The surface this binder covers on its target, a DUF4304 domain-containing protein from a Myxococcales bacterium, is a patchwork of strands, loops and short helical stretches, with aromatic side chains lying among charged ones.

Target sequence: MPAPQAQDHHPDQILDFLAKRGFDGLRARKRGTAVIVESGPHSEPLNHFRVRRDTVHLWRLDFADHRGRWESTLFRGQLDALLEIVVSQFPWTISNPERI

Starting design, a 79-residue minibinder: ESAEALAFVAQMEELAEAAEAAETSAEAEAAYDLFFRVFRRFVRRFEGGGPISPETQKKLEKIYRKLRRVVRRVRRRNQ

Co-folded model of the target and the binder:
Amino acid sequence: MPAPQAQDHHPDQILDFLAKRGFDGLRARKRGTAVIVESGPHSEPLNHFRVRRDTVHLWRLDFADHRGRWESTLFRGQLDALLEIVVSQFPWTISNPERI
Amino acid sequence: ESAEALAFVAQMEELAEAAEAAETSAEAEAAYDLFFRVFRRFVRRFEGGGPISPETQKKLEKIYRKLRRVVRRVRRRNQ
Repeated sequence: MPAPQAQDHHPDQILDFLAKRGFDGLRARKRGTAVIVESGPHSEPLNHFRVRRDTVHLWRLDFADHRGRWESTLFRGQLDALLEIVVSQFPWTISNPERI
Repeated sequence: ESAEALAFVAQMEELAEAAEAAETSAEAEAAYDLFFRVFRRFVRRFEGGGPISPETQKKLEKIYRKLRRVVRRVRRRNQ
């Protein structure tokens, strides 16, 4: 069966989760089954990670590389569980690179 | 944190330095390809593992920030 689409409420849900934990300056957008988390100007966005639906209830986590390609991980689970992994184990991947 | 984790971090740092020092986009991209292979192994080995020290997290943050600046530079040169 094909993976379900990401829903309209998912981008804001993800951004709210991250903002509550001190990670701001990010944007999120739907693309097919995934929500992409990015930063920087809209003309030159820099991808950080994405979460993509695998089944009705389960998601997968991918990190962006320098070419905008997705490096898959073995992490699979509920959306909030994957977001917790990012903020608790890999927070350096979403830290604001343009601090001032 | 383990010596293995620190070895992965040192490898990632070395590769980010190589990408920053690269004179061509091809050289930078090759260093990045290796960086992300090491990053992938790091993620897999430390999936659900013990905490990384705050000092190591700060070092990783600096490495990642450097990587992001170099990625933007390479993208501009290719335009």

The binder's second helix runs from the target's His66 and Arg67 toward Phe75, while its third crosses Trp92 and reaches Glu44. Each variant is built on the best design so far, the incumbent, and compared with it. All structures and shifts in binding here are computed, and none has been checked by experiment.

Q57L leaves predicted binding about unchanged. In the binder's third helix, leucine rests on the target's Pro91 just as glutamine does, so a more hydrophobic side chain finds no new partner. Elsewhere, binder Arg75 loses its hydrogen bond to the target's Pro45 backbone. The starting design stays.

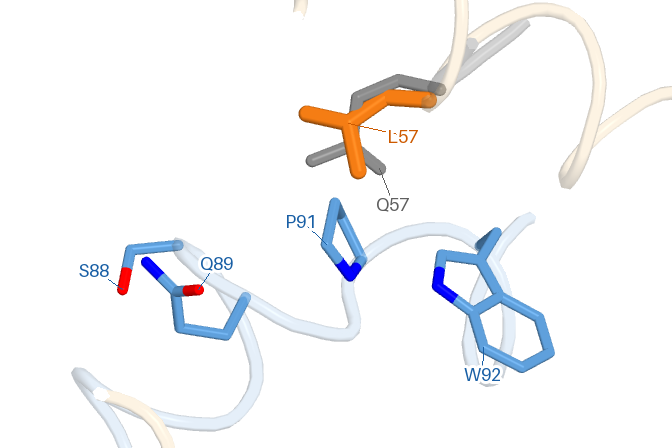
Q57L beside target Gln89, Pro91 and Trp92, with the old side chain in gray, the new one in orange and target residues in blue. Only one of the repeated predictions is pictured each time, with dashes for its possible hydrogen bonds; the text goes by what most predictions agree on, which may be fewer bonds.

With E29N, predicted binding is improved. Binder Glu29, in the second helix, forms a salt bridge with the target's Arg67. Asparagine gives that up, but lies against target His66 and Arg67 and makes a backbone hydrogen bond to His66. A close fit to this loop seems to be worth more here than the charge pair. This becomes the incumbent.

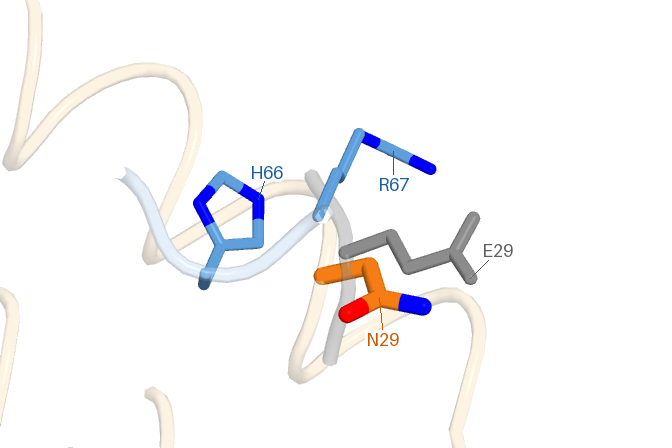
E29N with the target's His66 and Arg67.

G48S with E61N makes no real difference to predicted binding. Serine in the binder's loop loses the glycine's backbone hydrogen bond to target Gln89. In the third helix, Asn61 trades the glutamate's packing on target Trp92 and Ser95 for a hydrogen bond to Ser95, and binder Phe42 slips off Trp92. The gain may offset the losses, and neither change is kept.

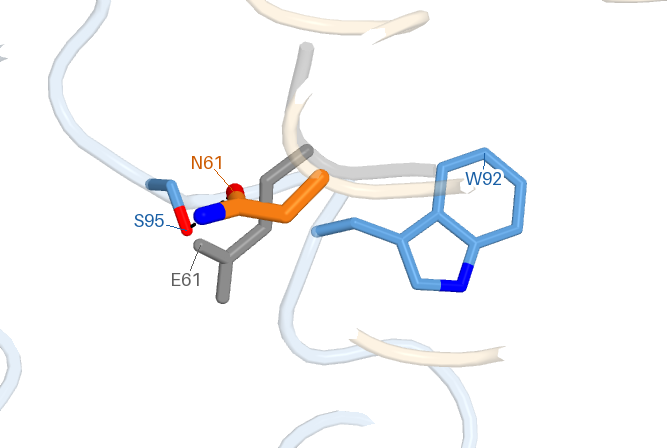
E61N near target Trp92 and Ser95.

N29V, I52V, E61I and V71E together are predicted to bind far worse. No reliable pose emerges, so only the old contacts can be read: the binder's Asn29 and Val71 touch the target's His66, while its Ile52 and Glu61 touch Trp92. Disturbing both patches at once may be too much, though no individual change can be blamed.

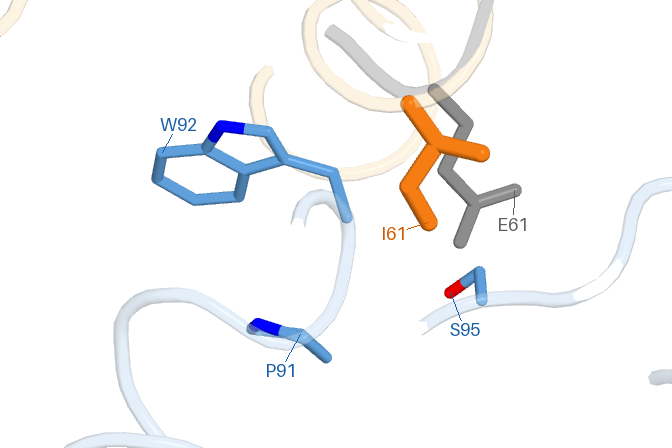
E61I by target Pro91, Trp92 and Ser95, with the variant laid onto the earlier design's pose.

Predicted binding is weaker with N29H, F36L, E47D and R72L, and again the placement is uncertain. In the incumbent, Asn29 and Phe36 cover the target's His66 loop, Glu47 lies on target Phe75, and Arg72 only grazes the region around target Leu46. Losing the aromatic ring at 36 is one plausible cost among several. The set is dropped.

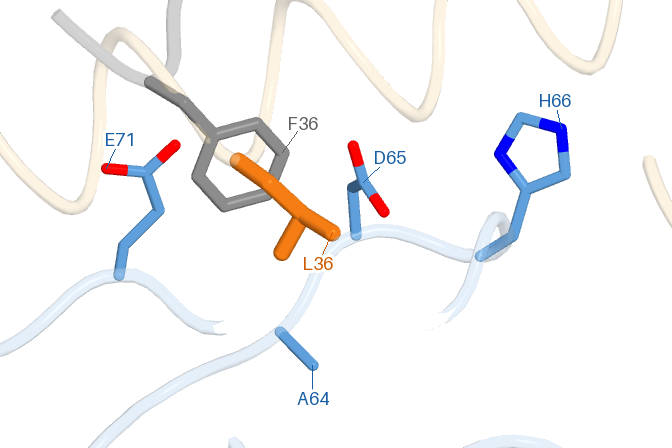
F36L among target Asp65, His66 and Glu71.

Q79E alone reduces predicted binding. The binder's C-terminal glutamine just brushes the target's Glu44, so a negative charge there could be repelled. That remains a guess, since the variant has no dependable pose, and Gln79 stays.

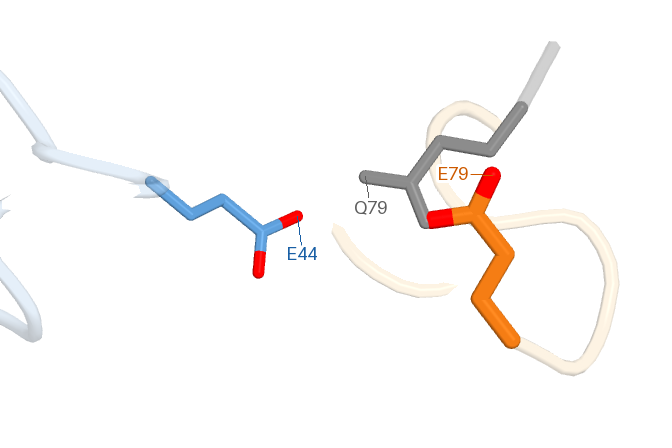
Q79E and target Glu44, with the variant superimposed on the earlier design's pose.

The modelled interaction gets much stronger with Y32M and F36Y, both in the second helix. Methionine takes over the tyrosine's contact with target His66. Tyr36 keeps the phenylalanine's packing on target Asp65 and His66, though not on Glu71. Further off, binder Glu47 reaches target Leu74 and binder Arg76 pairs with target Glu44, while Asn29 stops packing on His66.

A flexible methionine and a ring with a polar tip may suit this polar loop, but the contacts do not account for so large a gain or divide it between the changes. Both are carried forward.

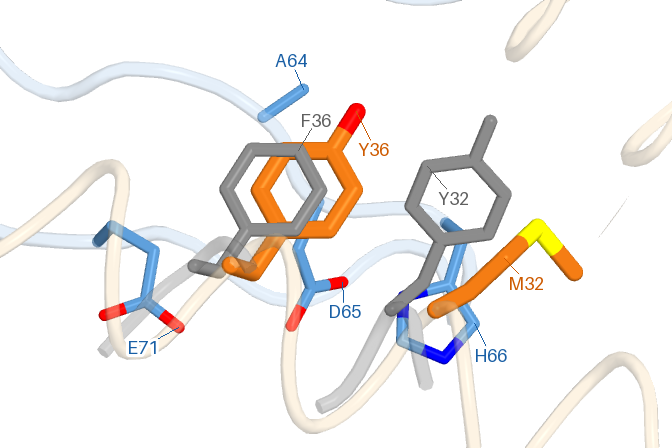
Y32M and F36Y around target Asp65, His66 and Glu71.

M32T with Y36K, at those same positions, is far inferior by the score and yields no trustworthy pose. Threonine is short and a poor helix former, and lysine has no flat ring, so the pair probably strips away the surface that the incumbent lays against target Asp65 and His66.

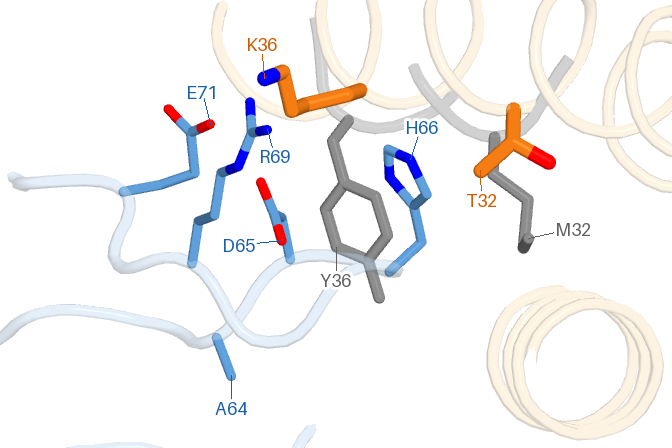
M32T and Y36K by target Asp65, His66, Arg69 and Glu71.

L15F plus Q57M is predicted to bind better. Position 15, in the binder's first helix, has no lasting target contact with either residue. Met57 keeps the glutamine's contact with target Pro91 and adds Gln89, which leucine did not reach. The longer side chain may be what helps, although Phe15 could act through the binder's own fold. The pair joins the incumbent.

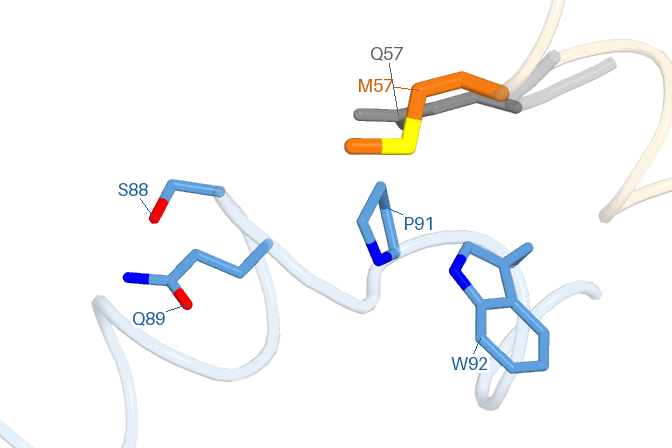
Q57M next to target Gln89, Pro91 and Trp92.

L60G and R75H make predicted binding much weaker. Binder Leu60 sits against the target's Trp92, which glycine hardly reaches, and His75 loses the arginine's hydrogen bond to the target's Pro45 backbone. Glycine likely leaves a hole beside the tryptophan and loosens the third helix, but its share of the damage is not isolated.

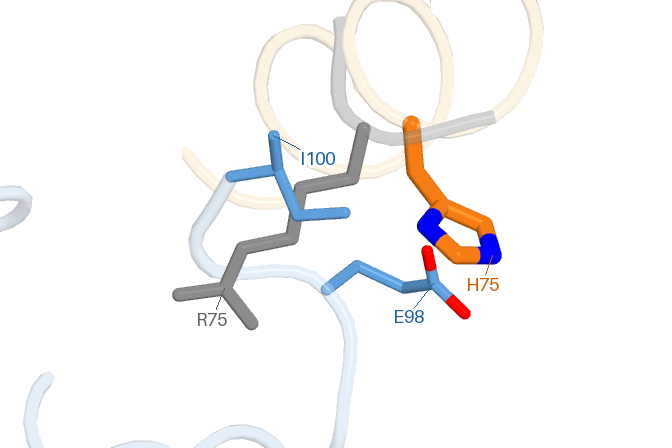
R75H with target Glu98 and Ile100, the old binder laid onto the new pose.

For M32L with E61Q, predicted binding is reduced. Leucine still touches target His66. Gln61 stays on target Trp92 but loses both packing and hydrogen bonding to Ser95, while binder Arg68 picks up a hydrogen bond to target Ser39. Asn61 bonded to Ser95 in a variant that held level, so the lost bond is a reasonable suspect, as is a poorer fit of branched leucine. Met32 and Glu61 remain.

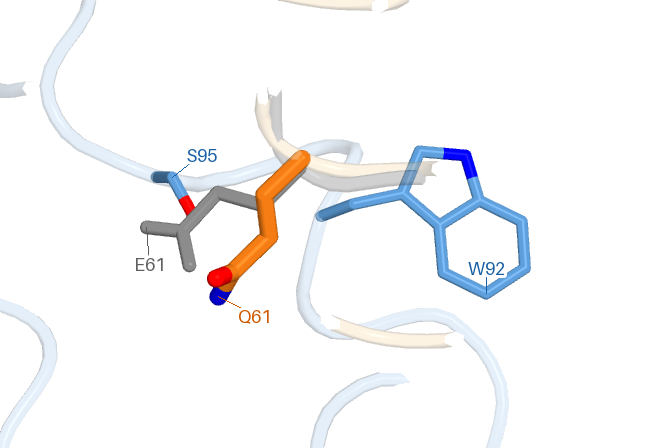
E61Q beside target Trp92 and Ser95.

The combination of M32S and R75E is predicted to bind far worse. Serine still meets target His66, but with much less surface than methionine. Glu75 loses the bond to the target's Pro45 backbone and finds no stable partner, though binder Arg76 now leans on target Glu44. The smaller side chain at 32, an acid near Glu44, or both could be responsible.

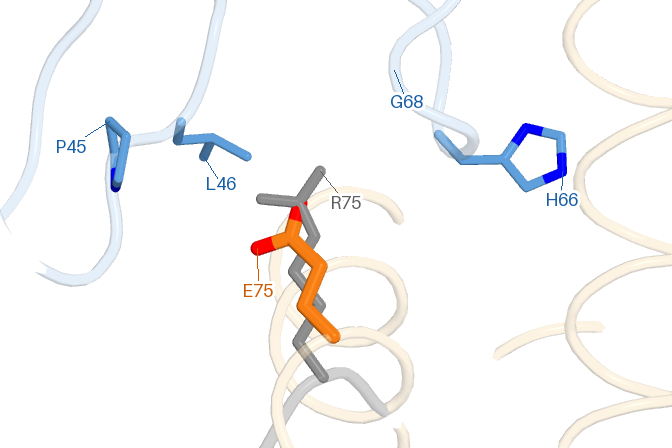
R75E near target Pro45, Leu46 and His66.

D33N weakens the modelled interaction. Binder Asp33, in the second helix, hydrogen bonds to and packs against target His66 and forms a salt bridge with Arg67. Asparagine retains only the hydrogen bond. Since the two side chains have nearly the same shape, the negative charge is probably what matters, unlike at position 29. Asp33 stays.

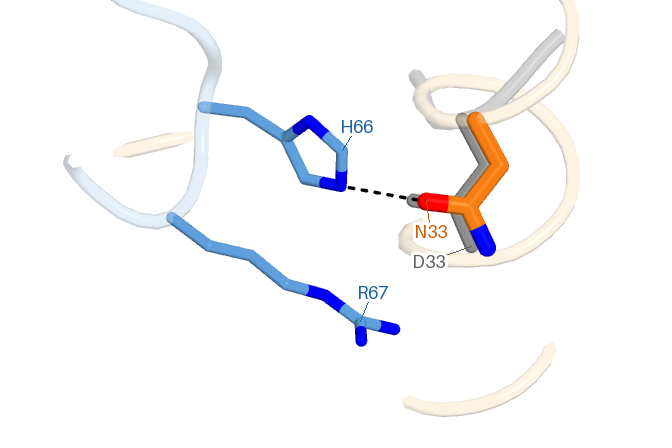
D33N facing target His66 and Arg67.

F39Q with R40F leaves predicted binding essentially level. In the second helix, Gln39 swaps the phenylalanine's packing on target Phe63, Trp92 and Thr93 for a hydrogen bond to Trp92. Phe40 lies against target Glu71 in place of the arginine's salt bridge. Binder Ile52 also meets Trp92, and binder Arg75 bonds to the target's His66 backbone. These gains may balance the losses, and the incumbent stands.

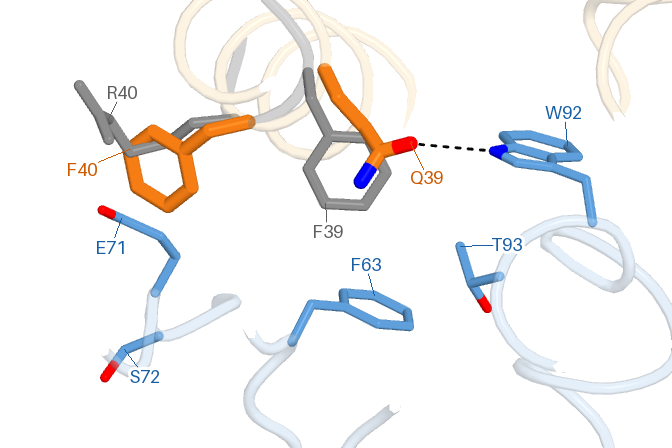
F39Q and R40F among target Phe63, Glu71, Trp92 and Thr93.

Predicted binding is stronger with R65A. Arginine and alanine at this third-helix position both touch target Pro97, and binder Val71 gains contact with target Leu46. In the starting design, Arg65 lies close to the target's Arg99, so alanine may relieve a repulsion while also favoring the helix. The change is kept.

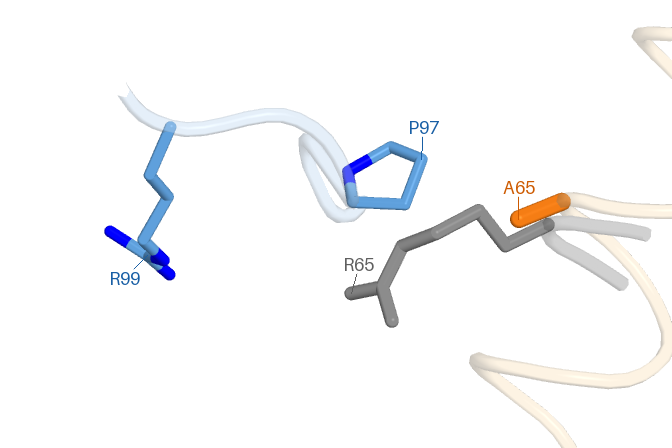
R65A with target Pro97 and Arg99.

K62R and R68Q, both in the third helix, leave the design about equal by the score. Position 62 stays clear of the target either way. Gln68 holds on to target Leu46 but gives up the arginine's contact with Pro97 and its hydrogen bond to the Ser95 backbone, so those appear dispensable here. Neither change is adopted.

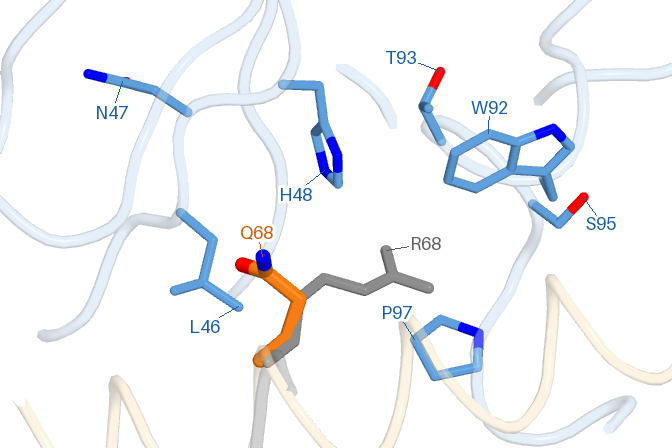
R68Q near target Leu46, Ser95 and Pro97.

Y36F with L60M is inferior by the score. Phe36 covers target Asp65 and His66 as tyrosine does, Met60 stays on target Trp92, and binder Arg68 gains a hydrogen bond to target His48. The contacts do not explain the drop. A useful tyrosine hydroxyl would fit the earlier gain that included F36Y, but position 36 has never changed alone. The incumbent holds.

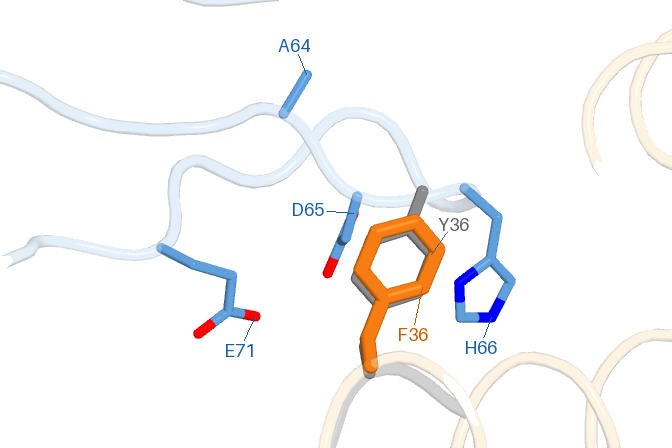
Y36F beside target Asp65, His66 and Glu71.

With Y64F and R72V, the modelled interaction gets weaker. Phe64 keeps the tyrosine's packing on target Trp92 and Thr93, but Val72 falls short of target Leu46, which arginine touches. Other contacts shuffle: binder Ile52 and Met57 move onto Trp92 as Phe39 leaves it, Met57 loses target Gln89, and binder Arg68 exchanges target Pro97 for the Thr93 backbone. Either the missing hydroxyl or the short, branched valine could unsettle the third helix, and both are discarded.

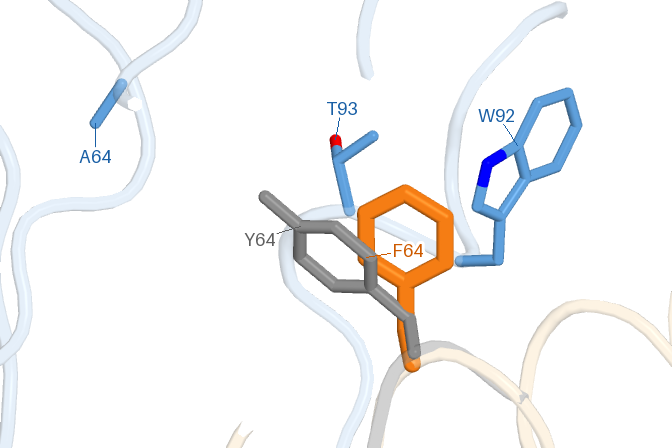
Y64F against target Trp92 and Thr93.

E47A, G48R, R72L and R75Q together improve predicted binding. In the binder's loop, Ala47 keeps target Phe75 but loses Leu74, and Arg48, like the glycine, has no settled contact. In the third helix, Leu72 holds target Leu46 and adds Glu98, while Gln75 gives up the Pro45 backbone bond and only skims the target. Along the second helix, Asp33 gains a backbone hydrogen bond to target His66, Tyr36 reaches target Glu71, and Arg44 bonds to the target's Ser72 backbone.

The binder may simply sit better as a whole. No change can claim the credit, especially as R72L also appeared in a losing set, but Arg75 is evidently not essential. All four are kept.

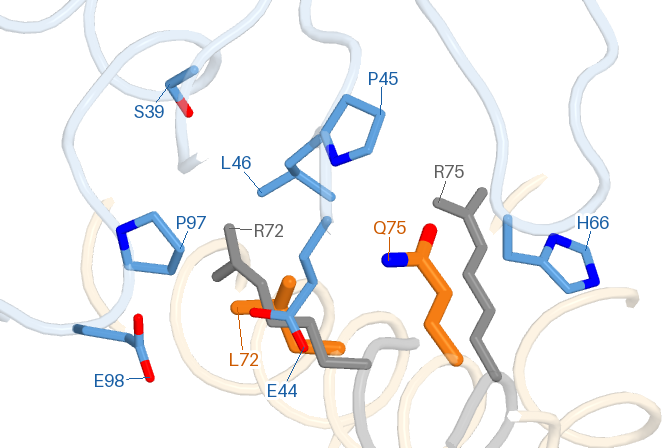
R72L and R75Q near target Glu44, Pro45, Leu46 and Glu98.

That variant is the best overall, with a confidently modelled interface and far stronger predicted binding than the start. It carries L15F, E29N, Y32M, F36Y, E47A, G48R, Q57M, R65A, R72L and R75Q.

Final sequence: ESAEALAFVAQMEEFAEAAEAAETSAEANAAMDLFYRVFRRFVRRFARGGPISPETMKKLEKIYAKLRRVVLRVQRRNQ

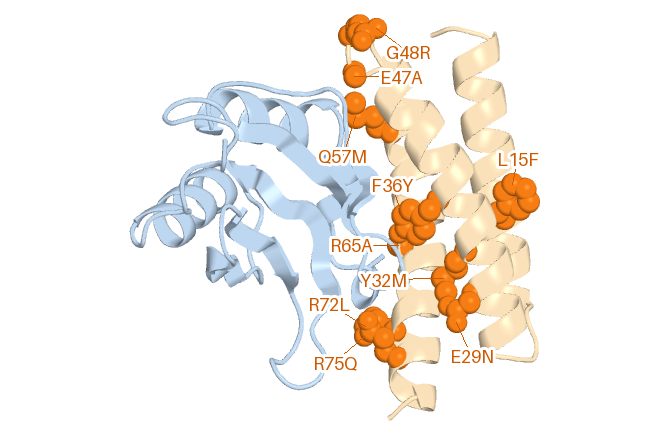
The whole final complex, with the target in pale blue, the binder in pale orange and side chains that differ from the start as orange spheres.

The predictions favor a binder that covers two main patches. At the target's His66 loop, they favor asparagine at binder position 29 and a negatively charged aspartate at 33 facing Arg67, each supported by a single change, along with methionine at 32 and tyrosine at 36, supported as a pair. Around the target's Trp92, the best design uses bulky, largely hydrophobic side chains at binder positions 39, 42, 60 and 64, though glutamine at 39 is tolerated alongside R40F. Binder Met57 lies on target Gln89 and Pro91, and binder Glu61 hydrogen bonds to target Ser95.

At the edges, the models prefer alanine to arginine at binder position 65, near the target's Arg99. The best design also places Leu72 on target Leu46 and pairs its Arg40 and Arg76 with target Glu71 and Glu44. The clearest things to avoid are neutralizing Asp33 and putting an acid at 79. On the less direct evidence of combined changes, the predictions also disfavor short polar residues at 32, non-aromatic ones at 36, glycine at 60 and an acid at 75.